Designing an antibody Fv against a Bacillus acyl carrier protein

The target, acyl carrier protein from Bacillus: MSETISKKVRLIISDVAEMEIEQIDFNSDLIDDLGIDSMMTLEIVTELERTFHIKLEEEELQDITDVNSVIEVVSKKIK

The starting Fv, numbered sequentially along each chain: VH: EVKLLESGPGLVQPSQTLSLTCTVSGFSISKSAMSWVRQPPGKGLEWIAAISGKGNTFYNSALKSRLSINRDTSKSQVFLKMNSLQTEDTAIYFCTRLNLFTQRAYWGPGTMVTVSS VL: DIQMTQSPPSLSASLGDKVTITCQASQDVIILLAWYQQKPGKAPRQLIRYASDLTLGTPSRFSGSGSGRDFSFSISNVASEDIASYYCLQNASGYTFGAGTKLEIK

Predicted structure:
Amino acid sequence: MSETISKKVRLIISDVAEMEIEQIDFNSDLIDDLGIDSMMTLEIVTELERTFHIKLEEEELQDITDVNSVIEVVSKKIK
Amino acid sequence: EVKLLESGPGLVQPSQTLSLTCTVSGFSISKSAMSWVRQPPGKGLEWIAAISGKGNTFYNSALKSRLSINRDTSKSQVFLKMNSLQTEDTAIYFCTRLNLFTQRAYWGPGTMVTVSS
Amino acid sequence: DIQMTQSPPSLSASLGDKVTITCQASQDVIILLAWYQQKPGKAPRQLIRYASDLTLGTPSRFSGSGSGRDFSFSISNVASEDIASYYCLQNASGYTFGAGTKLEIK
């Protein structure tokens, strides 16, 4: 996995959650630890698709739980 | 395939405590939020409680003082308890799963609870 | 808390009609609005998510539209199997169902 992908994902999440990037651990649960709600999920997905020029399918989105799972989904889609 | 199945006592008396179980398969409740929704006979749907993948609990504010939601992740089960039952608590109780990233919802068939003397 | 105002509370339609149901949210829910069908004695079935996206297996004669606070759900070419109650659900902040619309076929 590129550290660039990981950093861009954490930056997107930090921006949407209005948190410092240092508060965004790889094992942070998006909902329970970072307080991501349904509106924020729309923003995150939109920014991921725009930033990485990808389209995320339901099968990929369904498994997202923590920051690592986001990085994994994006990484698979790019390669 | 995602499957949800509710089980409960059927008939209970006023003032007793309701205990419901939702048994799931096809996904991990340690990674997904689960909710309870009820529907009184001839009336609409009312969301009542939820538990997150990490075990954080959420309750309908009107019912919060009487509700407890818990789970056993190793058995893939979610539990709802409701204290101080009244006849107005007569309803079909559904467990449901809503994925926040896909907005896809799954429902159990529901279990009827009648609160009557 | 977000309130959902659904209308009408009931509809009577002939086969082949087009019917429309509306939901209005007390606050902006963007597109976090779903439509459910519930046949008598059955669990609700999600027909539409994200205001307009049909779930797998939902016939194309069902449609949804809207964003923000005002949402519509339509059934074109109403069929006998459409006898059901229909509910909107917002989950932008908590979960709130509309009061429901009962559809009867003449």

All structures and changes in binding described here were predicted, and none was measured.

Variant 1. Light V29→Y enlarged a CDR-L1 residue that only grazed the target's M39. The variant was expected to be a much weaker binder than the starting Fv, which remained the working design. No reliable pose emerged, and so slight a contact hardly explains the loss.

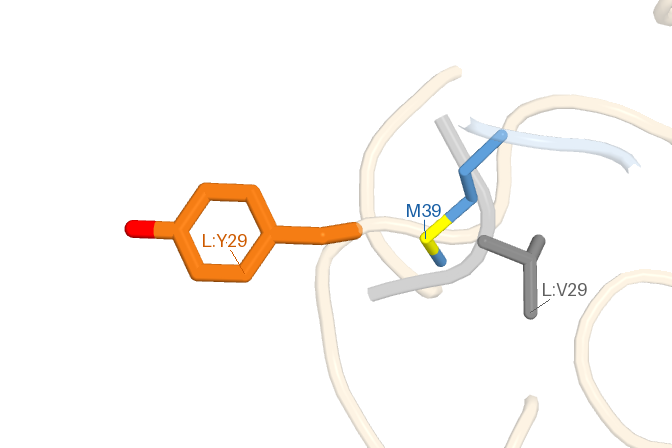
Light V29→Y near target M39, with the old side chain gray, the new one orange and target residues blue. These views use one predicted model apiece and draw its polar contacts as dashes; some don't hold up in repeat predictions, and the text doesn't count them.

Variant 2. Heavy Y106→E changed a CDR-H3 residue that brushed the target's Q62, and light A92→Y changed a CDR-L3 residue resting on its M39. Together they were predicted to diminish binding greatly. The pose was uncertain. Tyrosine may have crowded M39, or glutamate may have been repelled by this acidic target.

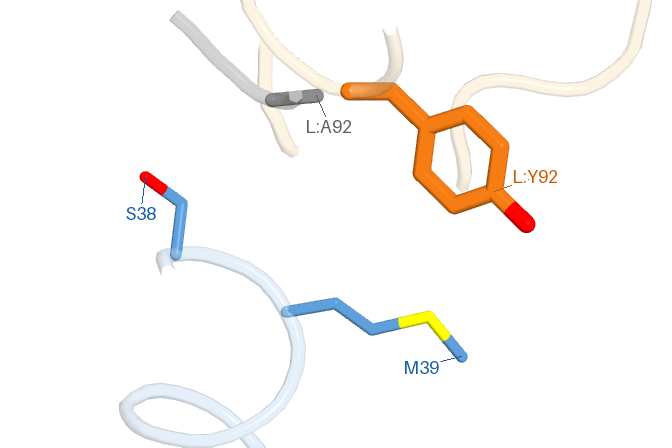
Light A92→Y beside target S38 and M39.

Variant 3. Heavy K54, in CDR-H2, lay against the target's D29, D32 and D33, with a backbone hydrogen bond to D32 and a salt bridge to D33. Heavy K54→Y was expected to give a far weaker binder. The complex could not be modelled confidently, plausibly because tyrosine offered these aspartates no positive charge.

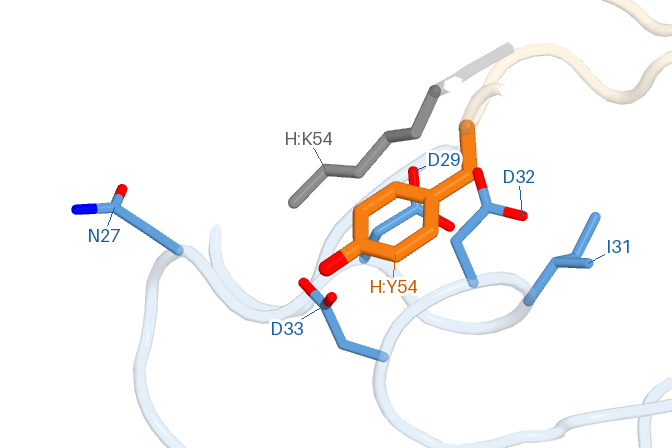
Heavy K54→Y near target D29, D32 and D33.

Variant 4. Heavy Y106→G, at the edge of the target's Q62, came with light I30→L and L32→E. In CDR-L1, I30 had touched the target's M39, and L32 its S38, M39 and L42. The set was predicted to diminish binding sharply and left no dependable pose. Burying glutamate against methionine and leucine was a likely cost, though it was not tested alone.

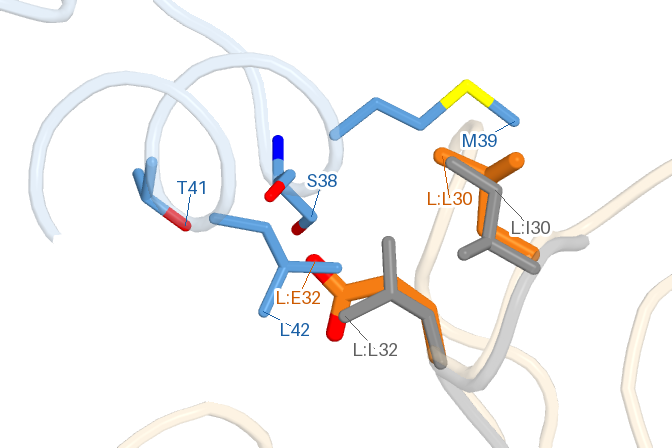
Light L32→E and I30→L near target S38, M39 and L42.

Variant 5. Heavy F101→Q replaced the CDR-H3 ring that nestled among the target's L30, T41, V45, L61 and I64. A much weaker binder was expected. No convincing pose was found, suggesting that a polar amide could not stand in for phenylalanine in this largely hydrophobic pocket.

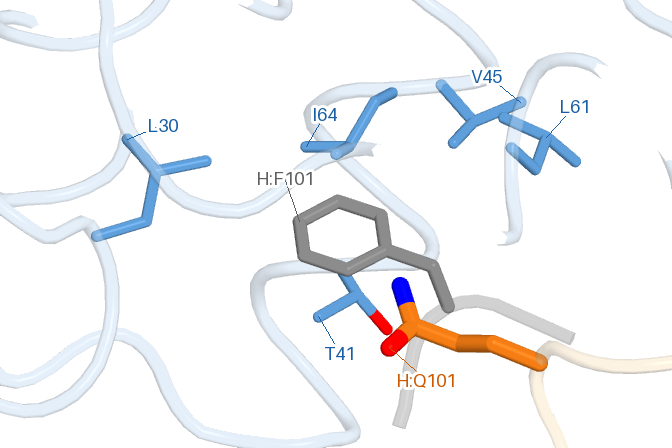
Heavy F101→Q among target L30, T41, V45, L61 and I64.

Variant 6. Heavy S52→D altered a CDR-H2 serine hydrogen-bonded to the target's D32, while heavy T102→E altered a CDR-H3 threonine lying against its E58, L61 and Q62. The pair was predicted to diminish binding severely. The new contacts were unresolved, but each mutation placed a carboxylate near another, making repulsion a reasonable inference.

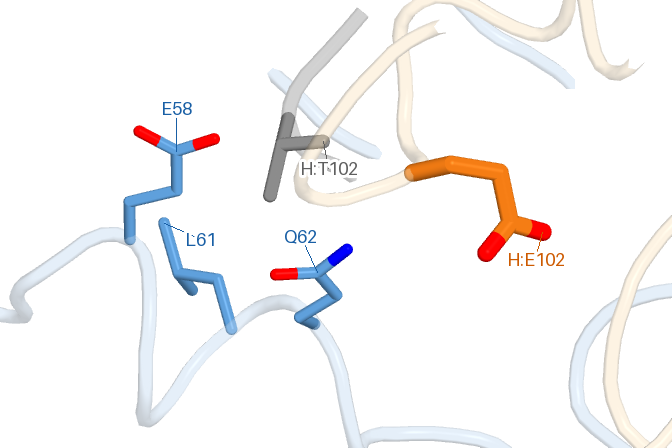
Heavy T102→E beside target E58, L61 and Q62.

Variant 7. Heavy S52→K and T102→S revisited those sites, joined by light R49→S, which replaced a framework arginine salt-bridged to the target's E58. This variant was expected to be a far weaker binder and had no trustworthy pose. Lysine might have suited the target's D32, but any benefit could have been outweighed by losing the arginine's charge and the threonine's methyl group.

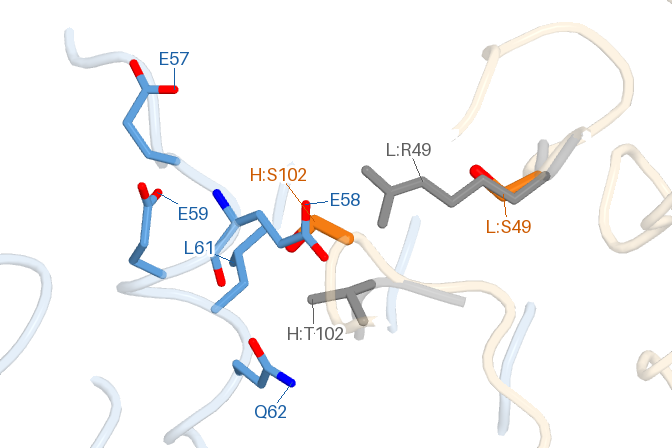
Heavy T102→S and light R49→S near target E58, L61 and Q62.

Variant 8. Heavy R97→K changed a CDR-H3 residue that skimmed the target's Q62, and heavy F101→I changed the ring in the hydrophobic pocket. The combination was predicted to diminish binding greatly. Its pose was unreliable. Isoleucine perhaps filled the pocket poorly despite being nonpolar, although the lysine may have contributed.

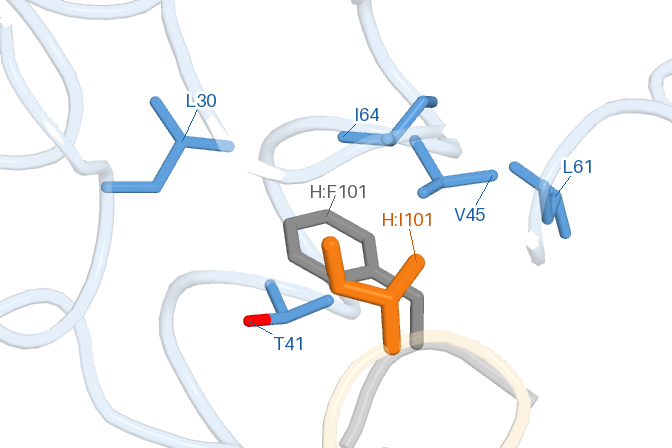
Heavy F101→I among target L30, T41, V45, L61 and I64.

Variant 9. Heavy F101→L, in the same pocket, was paired with light L32→A, which shortened the side chain covering the target's S38, M39 and L42. The expected result was a much weaker binder. No pose was well supported, possibly because both mutations withdrew nonpolar bulk from the interface.

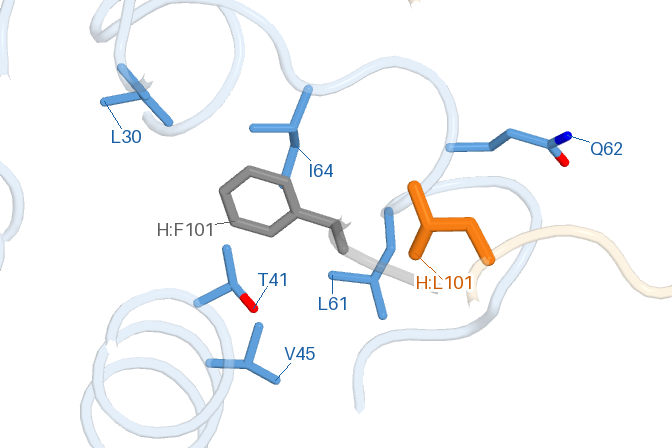
Heavy F101→L near target L30, V45, L61 and I64.

Variant 10. Heavy L100, in CDR-H3, leaned on the target's I31 and hydrogen-bonded through its backbone to T41. Heavy L100→K was predicted to diminish binding by a wide margin. The model gave no firm pose. Lysine has the same backbone groups, so a charge beside nonpolar I31 seemed the likelier problem.

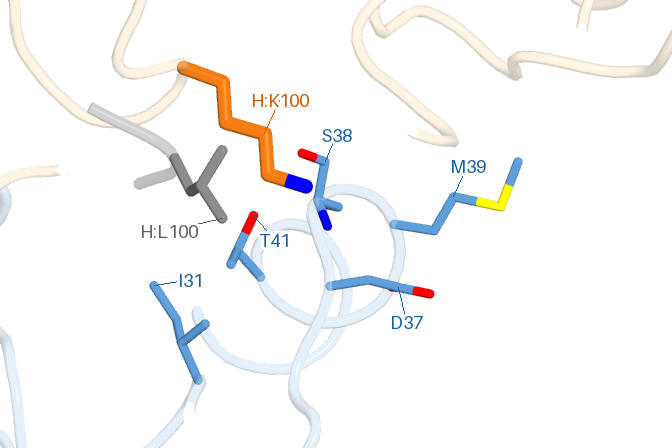
Heavy L100→K near target I31, D37 and T41.

Variant 11. Light N91→T changed a CDR-L3 residue that hydrogen-bonded to the target's S38 through both backbone and side chain. The variant was expected to be a stronger binder and became the working design. Threonine kept only the backbone bond, so the contacts did not explain the gain.

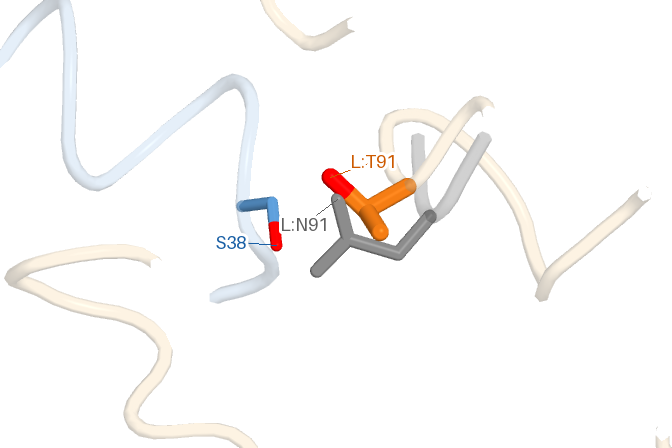
Light N91→T beside target S38.

Variant 12. Heavy G53→N added a side chain where CDR-H2 grazed the target's D32, and heavy T102→S trimmed the residue against its E58, L61 and Q62. The pair was predicted to diminish binding markedly. Heavy N53 reached the target's I31, but heavy S102 scarcely met its neighbors and the pose shifted. Heavy K54 lost its hydrogen bond and packing with target D32, and light L32 left target S38. Either mutation could have caused the displacement.

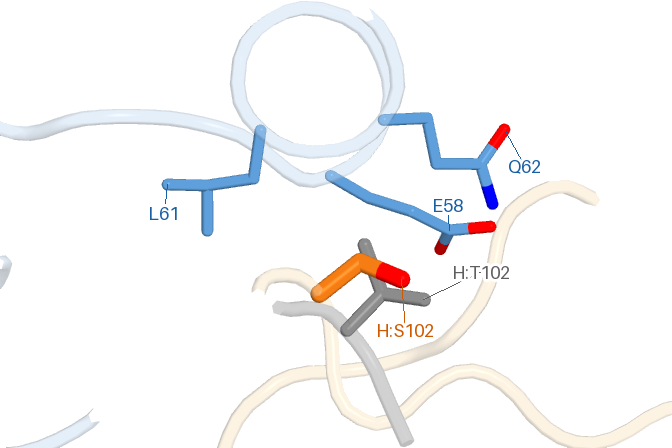
Heavy T102→S beside target E58, L61 and Q62.

Variant 13. Light L32→F enlarged the residue on the target's S38, M39 and L42, while light R49→P replaced the salt-bridge partner of its E58. A far weaker binder was expected, and the pose could not be trusted. The ring may have been too bulky, or proline may have strained the framework as well as removing a charge.

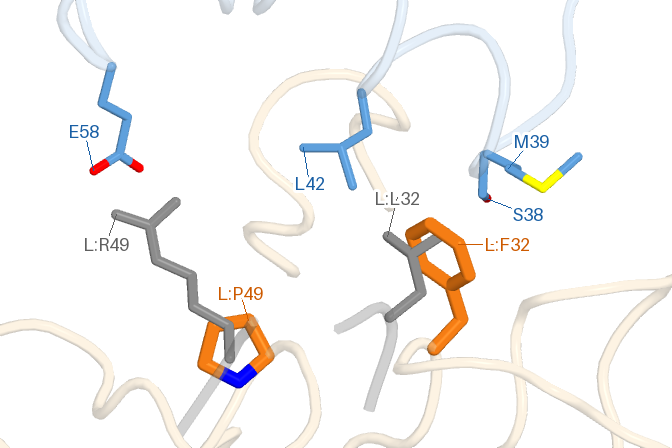
Light L32→F and R49→P near target S38, M39, L42 and E58.

Variant 14. Heavy S30→R, S52→W and N99→H were made together. S30, in CDR-H1, had no steady contact, S52 hydrogen-bonded to the target's D32, and N99, in CDR-H3, to the backbone of its Q62. The mutations were predicted to boost binding, and all entered the working design. Heavy R30 and framework R71 formed salt bridges with target D32, and heavy W52 settled against target I31 and D37. Heavy H99 only brushed target L61 and Q62, and heavy K54 lost its backbone bond to D32. Charge pairing and added buried surface probably outweighed the lost hydrogen bonds, though no mutation could be credited alone.

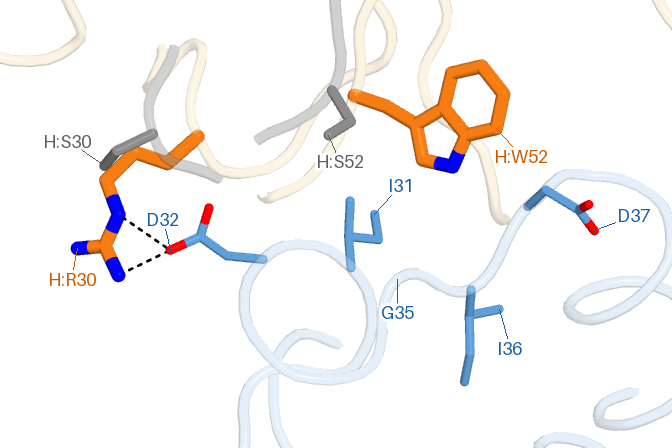
Heavy S52→W and S30→R near target I31, D32 and D37, with the old binder laid onto the new pose.

Variant 15. Light I30→V shortened a side chain then touching the target's M39 and L42, and light T91→N restored asparagine where threonine by now hardly reached its S38. This was expected to be a stronger binder and took over as the working design. Light V30 kept its contacts and light N91 hydrogen-bonded to S38, while heavy L100 lost touch with target D37. The renewed bond may have helped, but since threonine was favored earlier, any preference at light 91 probably depended on its surroundings.

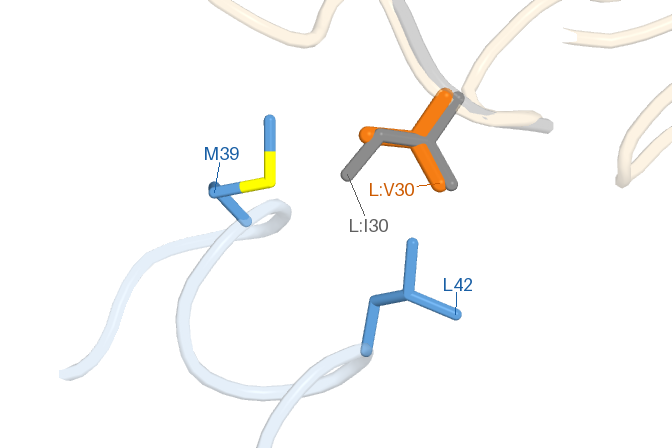
Light I30→V against target M39 and L42.

Variant 16. Heavy F101→K replaced the ring still seated among the target's L30, T41, V45, L61 and I64. It was predicted to diminish binding drastically. No credible pose remained, consistent with the cost of burying a charge in a pocket that seemed to favor a large, flat, nonpolar group.

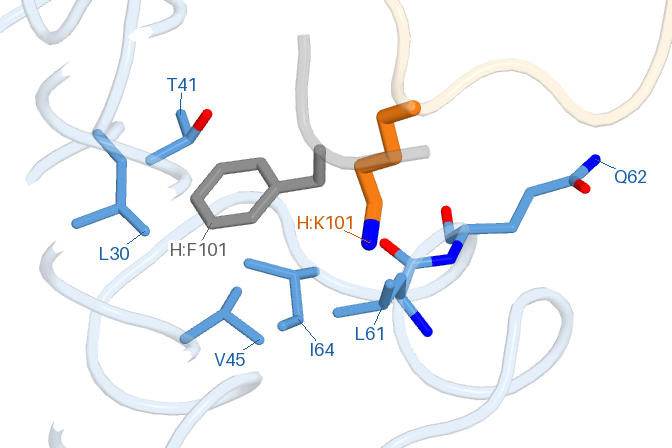
Heavy F101→K near target L30, V45, L61 and I64.

Variant 17. Heavy W52→S removed the ring on the target's I31 and D37, light V30→I lengthened the residue on its M39 and L42, and light T55→E changed a CDR-L2 residue without steady contacts. The variant was expected to be a much weaker binder, with no secure pose. Heavy S52 and light I30 had both worked in earlier models, so the cause may have been the new combination or the added negative charge.

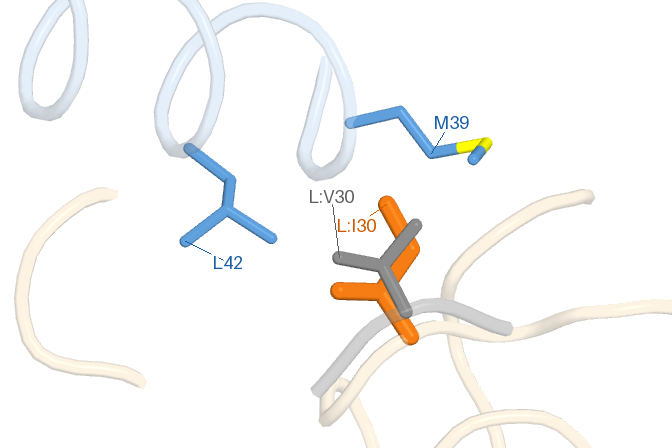
Light V30→I against target M39 and L42.

Variant 15 was the best overall, carrying heavy S30→R, S52→W and N99→H and light I30→V. Its interface was modelled with confidence, and it was expected to be a far stronger binder than the starting Fv.

The final design: VH: EVKLLESGPGLVQPSQTLSLTCTVSGFSIRKSAMSWVRQPPGKGLEWIAAIWGKGNTFYNSALKSRLSINRDTSKSQVFLKMNSLQTEDTAIYFCTRLHLFTQRAYWGPGTMVTVSS VL: DIQMTQSPPSLSASLGDKVTITCQASQDVVILLAWYQQKPGKAPRQLIRYASDLTLGTPSRFSGSGSGRDFSFSISNVASEDIASYYCLQNASGYTFGAGTKLEIK

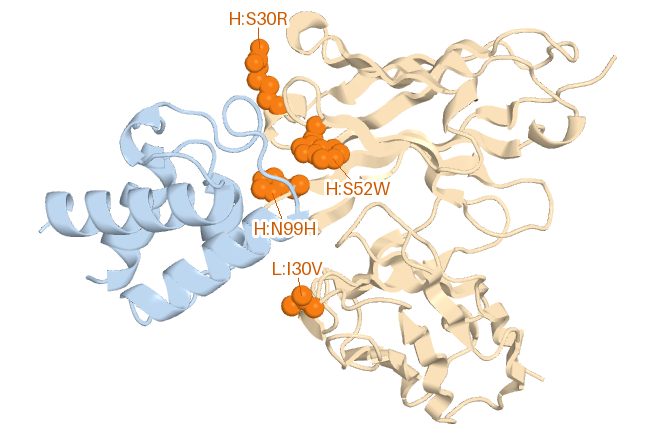
The final complex, with the target pale blue, the binder pale orange and side chains differing from the start as orange spheres.

For this target, the predictions favored a hydrophobic center flanked by positive charge. Phenylalanine at heavy 101 filled the pocket of target L30, T41, V45, L61 and I64. Heavy L100 and W52 covered target I31, and heavy T102 fitted against target E58, L61 and Q62. Aliphatic residues at light 30, 31 and 32 covered the patch around target M39 and L42, while polar light N91 and heavy Q103 hydrogen-bonded to target S38. Basic side chains met the acidic rim: heavy R30 and R71 at D32, heavy K54 at D33, and heavy R104 and light R49 at E58.

The predictions most clearly disfavored glutamine or lysine at heavy 101, lysine at heavy 100, and tyrosine at heavy 54 or light 29. Variants that added acidic residues, removed light R49, or changed light L32 or heavy T102 also fared badly, although those mutations were only tested in combinations.